The target is a bacterial transcriptional regulator: MGFVSKEKFAVEVGKRIKKYREEAGMSQEELAHKCEMYRTYIGHLENGRYSPSAYILMKIAKSLKTPIQNLYP

The starting binder is a nanobody, numbered sequentially along its chain: QVQLQESGGGLVQAGGSLRLSCAAAGRTSSIIAVGWFRQAPGKEREFVGTMELSDDSTYYADSVKGRFIISRDNAKNTVYLQMNSLKPEDTAVYYCAALVLDEDTGTLYEYWGQGTQVTVSS

Predicted structure:
């Protein structure tokens, strides 16, 4: 097995962001507020339209109060 | 591949105004948003406001809404923070940050400036 495609990776990361956001009891708007400069992109990230860099993903994990490894497939 | 330089900080009396500049260099066409942040001594960095470069829409923290205005000059690749009705609690190092989209990979990155000091005396 080779590496997953960039598109499939982005979709899986987005699903995990959504999963842990919902487990934290946050609306998409609440997470967006905590993400400040990324606020308009939370939906795009959850839908796998874009990938966050490692640094951006770390800030999302902190906002969700979840270890960053939970957001990686 | 984006470099940001803040300028315009200084000492100002309460009630005064100051305009900060964030000059961008490098692959500036990849910047999709610019945000302003500030950090007072002993405190965590706090969000001030952001501008989407596609449509110039802005969003501000409640603490500065109505007093601070973000604008830009496309010809100079510069985003401004106009700070009006300044209060001593606005004293901080102000940072600009750029959200960059790498269209080849679809990955979002964040780049930061070095900061400029704003001191508001009572």

Every structure and outcome here is a computed prediction, and none has been tested by experiment.

The first design changes the binder's leucine 108 to lysine. This leucine, in the CDR3 loop, rests against the target's Tyr41 and Tyr50, while its backbone hydrogen-bonds to Ser51 and Ser53. Judge this variant: does binding to the target drop?

Prediction: Yes, it drops below that of the starting design. No reliable bound arrangement emerges, so there are no new contacts to inspect. A charged side chain is probably costly to bury beside these aromatic rings.

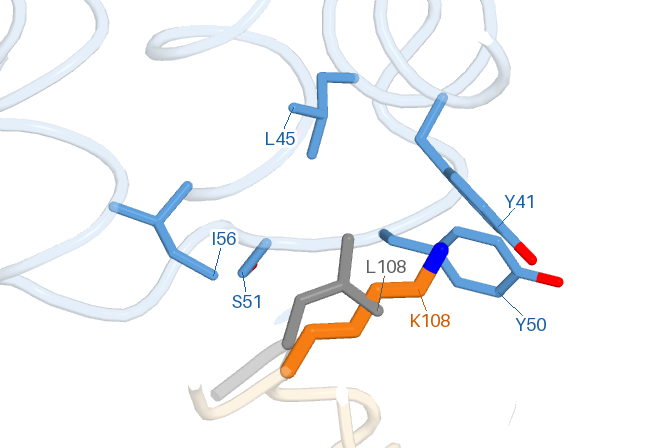
Leucine 108 to lysine, overlaid on the earlier pose, with the old side chain gray, the new one orange and target residues including Tyr41 and Tyr50 blue. Dashes in these pictures mark polar contacts in a single prediction; the text follows the consensus of the predictions, so the two can differ.

Methionine offers an uncharged alternative beside the same target tyrosines. Does changing leucine 108 to methionine weaken the interaction?

Prediction: Yes, it weakens the interaction, and the binder's placement is again uncertain. Hydrophobicity alone seems insufficient here; a long, flexible chain may fit less well than a compact, branched one.

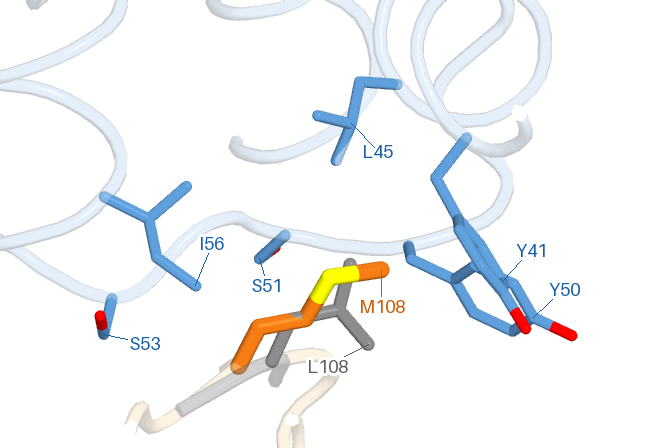
Leucine 108 to methionine, overlaid on the earlier pose near the target's Tyr41, Leu45 and Tyr50.

Further along CDR3, Glu110 lies against the target's Ile56 and forms a salt bridge with its Lys59. Does changing glutamate 110 to isoleucine compromise binding relative to the running best?

Prediction: Yes, it compromises binding, leaving no dependable model of the complex. Isoleucine could suit a nonpolar neighbour, but it cannot pair with a lysine's positive charge, which is the likely cost.

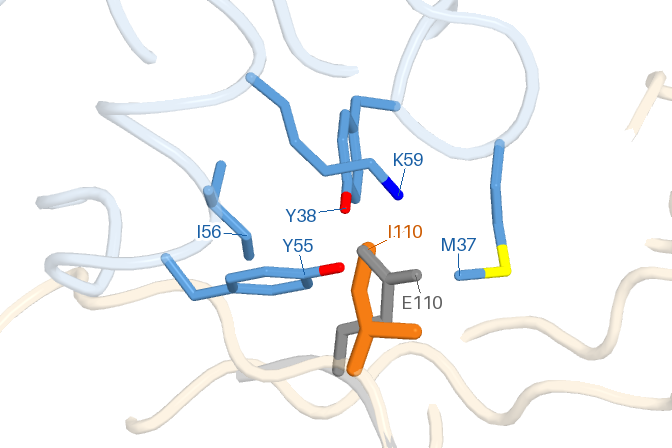
Glutamate 110 to isoleucine, overlaid on the earlier pose near the target's Ile56 and Lys59.

In the binder's CDR2 loop, Tyr59 leans on the target's Arg39. Judge the change of tyrosine 59 to isoleucine: does binding drop?

Prediction: Yes, it drops, and the binder cannot be placed with confidence. A broad, flat ring may provide reach and packing surface that isoleucine lacks.

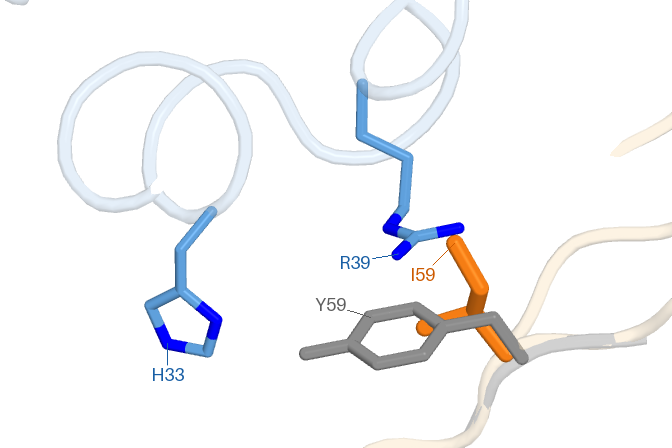
Tyrosine 59 to isoleucine, overlaid on the earlier pose near the target's His33 and Arg39.

Return to the binder's Glu110, with its contacts to the target's Ile56 and Lys59. Does changing glutamate 110 to threonine weaken the interaction?

Prediction: Yes, the interaction weakens, and its geometry is unresolved. Threonine is polar but neutral, so together with the isoleucine result this suggests that the negative charge matters.

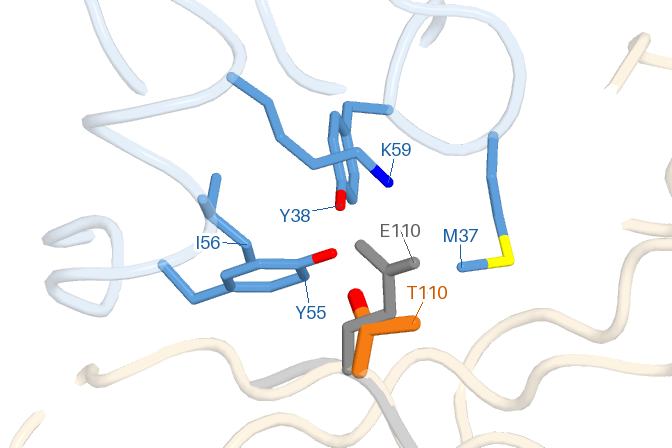
Glutamate 110 to threonine, overlaid on the earlier pose near the target's Tyr55, Ile56 and Lys59.

Now try a shorter acid facing the target's Ile56 and Lys59. Does changing glutamate 110 to aspartate compromise binding relative to the running best?

Prediction: No, it's an improvement, and this design becomes the running best. Asp110 keeps both the packing and the salt bridge. Elsewhere, the binder's Phe47 and Tyr59 gain contact with the target's Tyr38, and the binder's Trp112 meets the target's Glu36. In exchange, Tyr59 leaves the target's Arg39, and the binder's Leu99 leaves Tyr38. Holding the same charge on a shorter side chain may let the nanobody settle a little differently, engaging more of its framework.

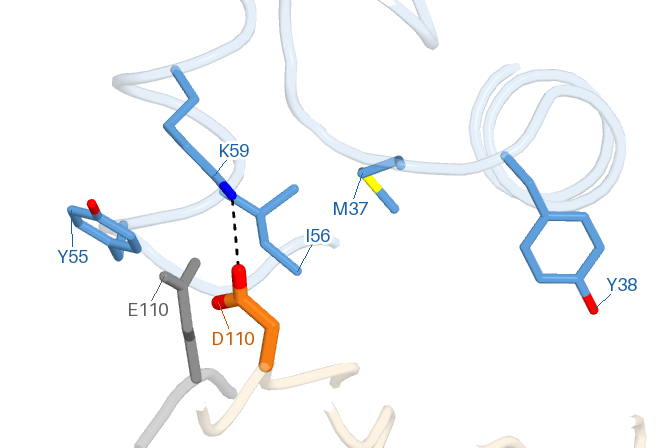
Glutamate 110 to aspartate, with the target's Tyr38, Ile56 and Lys59.

With Asp110 carried forward, the binder's Leu108 touches the target's Tyr50 and bonds through its backbone to Ser51 and Ser53. Judge the change of leucine 108 to valine: does binding drop?

Prediction: Yes, it drops. Val108 keeps the backbone pairing and touches the target's Tyr41 and Tyr50, while the binder's Leu99 regains the target's Tyr38. However, the binder's Ala33 and Glu52 lose their contacts with Tyr41, including a hydrogen bond from Glu52. The smaller side chain may shift the fit around that ring unfavorably.

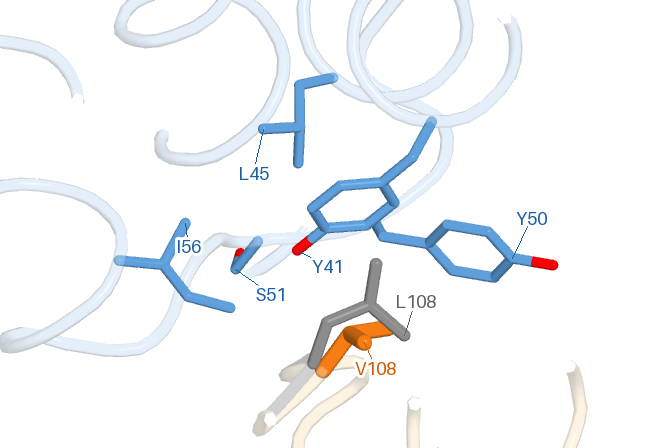
Leucine 108 to valine, with the target's Tyr41, Leu45 and Tyr50.

Also in CDR3, Leu99 sits against the target's Tyr41, and Thr107 against the target's Ser53. Does changing leucine 99 to methionine together with threonine 107 to serine weaken the interaction?

Prediction: Yes, it weakens greatly, with no trustworthy bound structure. Each change removes a branch that may help the loop pack, but because they come together, neither can be assigned the blame.

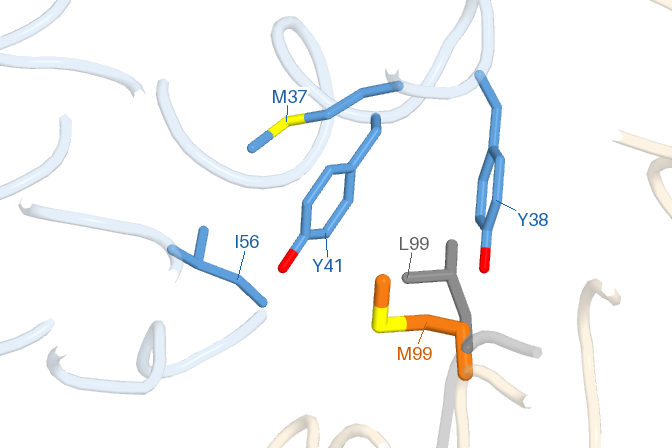
Leucine 99 to methionine, with the target's Met37, Tyr38 and Tyr41.

The binder's Leu101 and Leu108 both touch the target's Tyr50. Does changing leucine 101 to valine along with leucine 108 to serine compromise binding relative to the running best?

Prediction: Yes, severely, and the binder finds no convincing position. Removing so much nonpolar surface around one ring is a plausible cause, although the separate effects of the two changes are unknown.

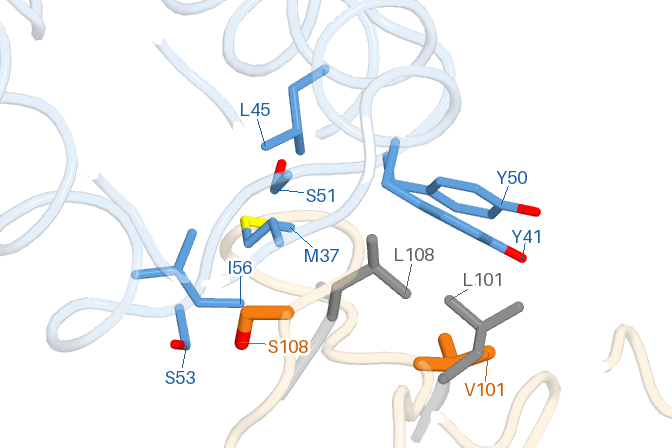
Leucine 101 to valine and leucine 108 to serine, overlaid on the earlier pose near the target's Tyr41 and Tyr50.

The binder's Thr107 touches the target's Ser53 and lies between two residues that pair with the target's backbone. Judge the change of threonine 107 to glycine: does binding drop?

Prediction: Yes, it drops sharply. The complex is too uncertain to read contacts from, but glycine removes the side chain and probably loosens a stretch that needs to stay aligned.

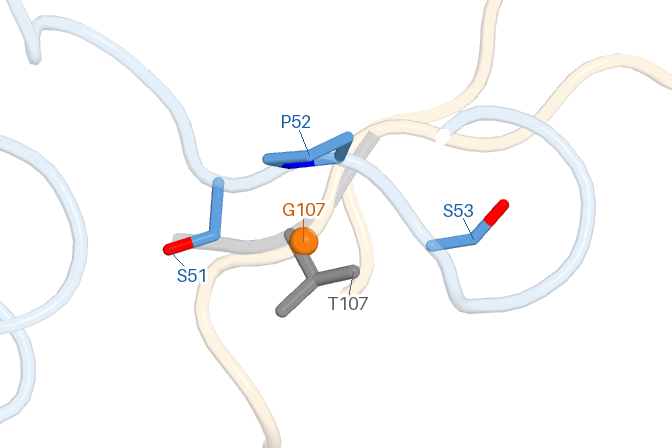
Threonine 107 to glycine, overlaid on the earlier pose near the target's Ser51, Pro52 and Ser53.

Take the binder's Leu99 by itself, resting on the target's Tyr41. Does changing leucine 99 to threonine weaken the interaction?

Prediction: Yes, by a large margin, and no reliable arrangement is found. Threonine is shorter and more polar, so it likely covers the aromatic ring poorly.

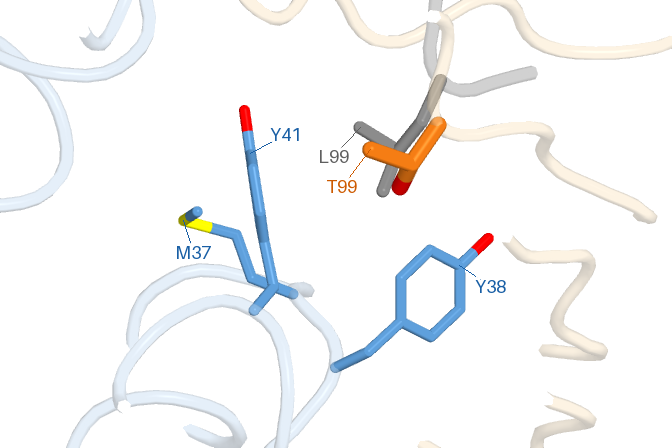
Leucine 99 to threonine, with the target's Met37, Tyr38 and Tyr41.

Valine has nearly the shape of the binder's Thr107, which sits by the target's Ser53, but carries a methyl in place of the hydroxyl. Does changing threonine 107 to valine compromise binding relative to the running best?

Prediction: Yes, it compromises binding, though less than glycine does. The binder's position is again in doubt. One reading is that both the branched shape and the hydroxyl contribute, although threonine's contacts show no hydrogen bond to explain the hydroxyl's part.

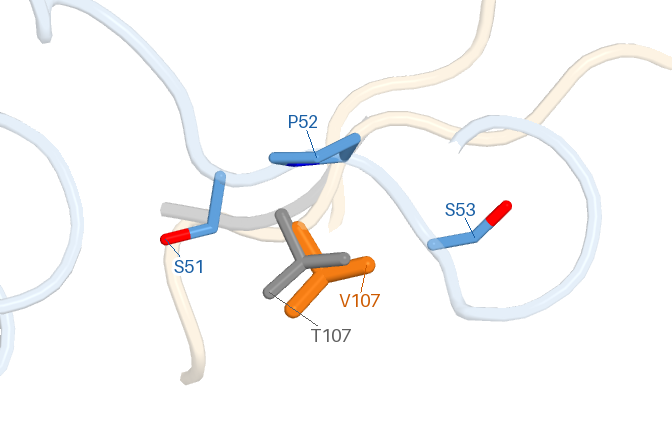
Threonine 107 to valine, with the target's Ser51, Pro52 and Ser53.

Nearby in CDR3, Thr105 only grazes the target's Lys6. Judge the change of threonine 105 to proline: does binding drop?

Prediction: Yes, it drops steeply, without a well-defined complex. So faint a contact hardly explains the loss. More likely, proline's ring restricts the backbone and distorts the loop just before it pairs with the target.

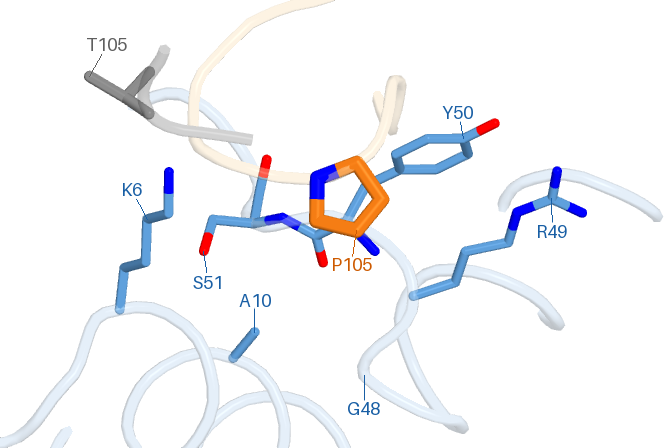
Threonine 105 to proline, overlaid on the earlier pose near the target's Lys6, Arg49 and Tyr50.

The binder's next residue, Gly106, has no side chain and hydrogen-bonds to the backbone of the target's Ser51. Does changing glycine 106 to asparagine weaken the interaction?

Prediction: No, the interaction tightens, and Asn106 joins Asp110 in the running best. The backbone bond survives, while the asparagine adds a hydrogen bond to the backbone of the target's Arg49 and lies against its Tyr50. It appears to fill unused space without disturbing the existing pairing.

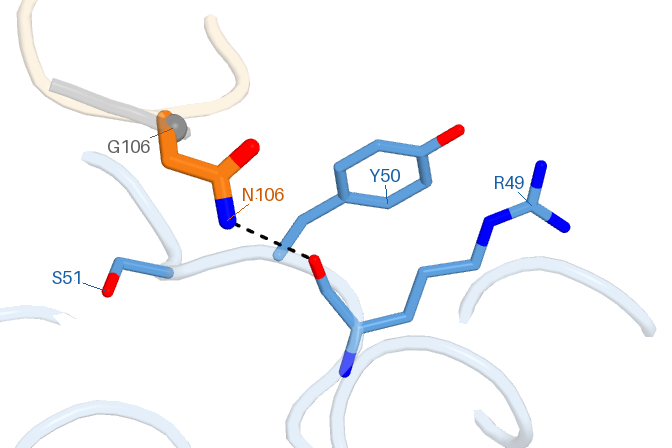
Glycine 106 to asparagine, with the target's Arg49, Tyr50 and Ser51.

In the same binder loop, Tyr109 rests against the target's Ser53. Does changing tyrosine 109 to asparagine compromise binding relative to the running best?

Prediction: Yes, it compromises binding badly. Asn109 still touches Ser53 and adds a hydrogen bond to it, and the binder's Glu52 gains one to the target's Thr40. Yet the binder's Asp110 loses contact with the target's Ile56. The large ring may brace this end of the loop in a way that extra hydrogen bonds cannot replace.

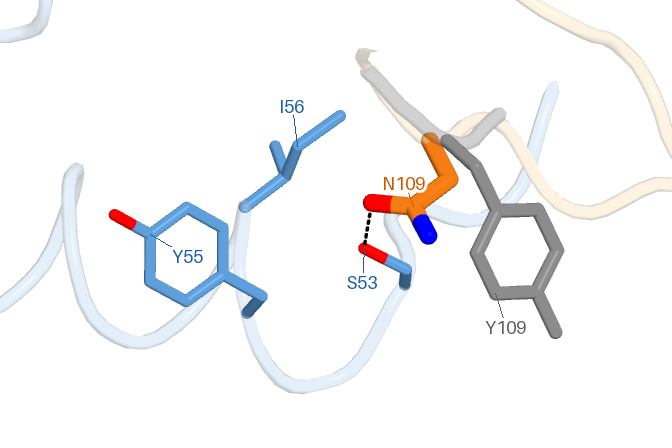
Tyrosine 109 to asparagine, with the target's Ser53, Tyr55 and Ile56.

In the running best, Ile32 of CDR1 touches the target's Tyr41, while the binder's Leu108 touches Tyr41 and Tyr50 and pairs with the target's Ser51 and Ser53. Judge the design that changes isoleucine 32 to leucine and leucine 108 to isoleucine: does binding drop?

Prediction: No, it climbs, and both changes enter the running best. Leu32 reaches both target tyrosines. Ile108 gives up Tyr41 and a hydrogen bond to Ser53, but keeps Tyr50 and the backbone pairing, and gains the target's Leu45 and Ile56. Moving the branch points at constant size seems to cover the nonpolar patch better, though neither change can be credited alone.

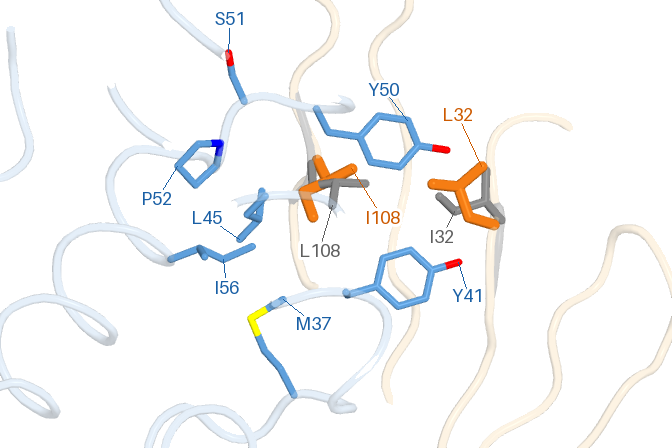
Isoleucine 32 to leucine and leucine 108 to isoleucine, with the target's Tyr41, Leu45, Tyr50 and Ile56.

The binder's Tyr109 now has isoleucine as its neighbour and still touches the target's Ser53. In this setting, does changing tyrosine 109 to asparagine weaken the interaction?

Prediction: Yes, it again weakens greatly. Asn109 hydrogen-bonds to Ser53 but no longer packs against it, and the binder's Tyr59 gains a hydrogen bond to the target's Glu29. The binder's Asp110 once more leaves the target's Ile56, supporting the idea that the tyrosine helps position this stretch.

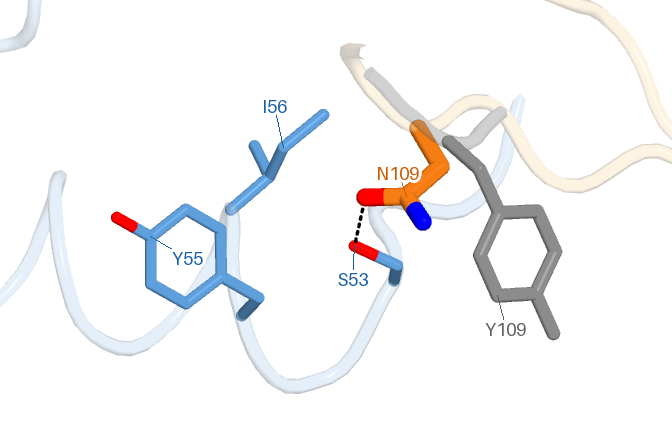
Tyrosine 109 to asparagine, beside the target's Ser53, Tyr55 and Ile56.

The best design overall combines isoleucine 32 to leucine, glycine 106 to asparagine, leucine 108 to isoleucine and glutamate 110 to aspartate. It is predicted to bind far better than the start, with moderate confidence in the modelled interface. Its sequence is: QVQLQESGGGLVQAGGSLRLSCAAAGRTSSILAVGWFRQAPGKEREFVGTMELSDDSTYYADSVKGRFIISRDNAKNTVYLQMNSLKPEDTAVYYCAALVLDEDTNTIYDYWGQGTQVTVSS

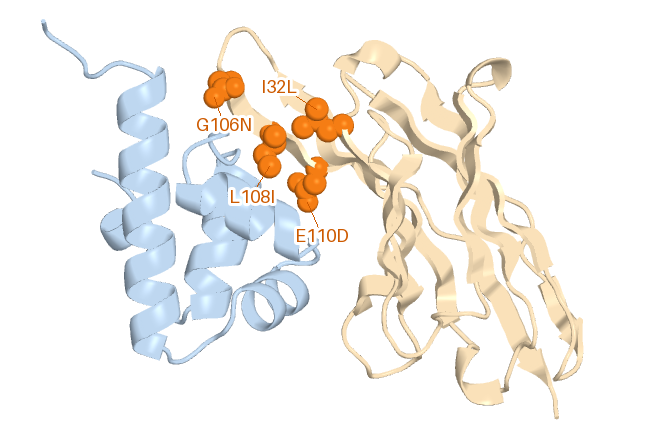
The whole final complex, with the target pale blue, the binder pale orange and the side chains that differ from the start as orange spheres.

What, then, does this target want from a binder? The predictions favor a CDR3 whose backbone, at positions 106 and 108, pairs with the target's Ser51 and Ser53. Asparagine at 106 extends that contact, and an acid at 110, preferably aspartate, meets the target's Lys59. Around this anchor they favor full-sized, branched nonpolar side chains: leucines at 32, 99 and 101 over the target's Tyr41 and Tyr50, and isoleucine at 108, tested only alongside Leu32, toward the target's Leu45 and Ile56.

They also favor keeping the binder's Thr107 and Tyr109 beside the target's Ser53, and the binder's Tyr59 beside the target's Tyr38. In the final model, the binder's Glu52 hydrogen-bonds to the target's Tyr41, and framework residues Phe37, Arg45 and Trp112 surround the target's Glu36, though no design tests those binder positions.

The predictions disfavor neutral residues at 110, charged, unbranched or smaller ones at 108, threonine at 99, glycine or valine at 107, proline at 105, and losing the rings at 59 and 109. Added hydrogen bonds appear to help when the surrounding packing is preserved.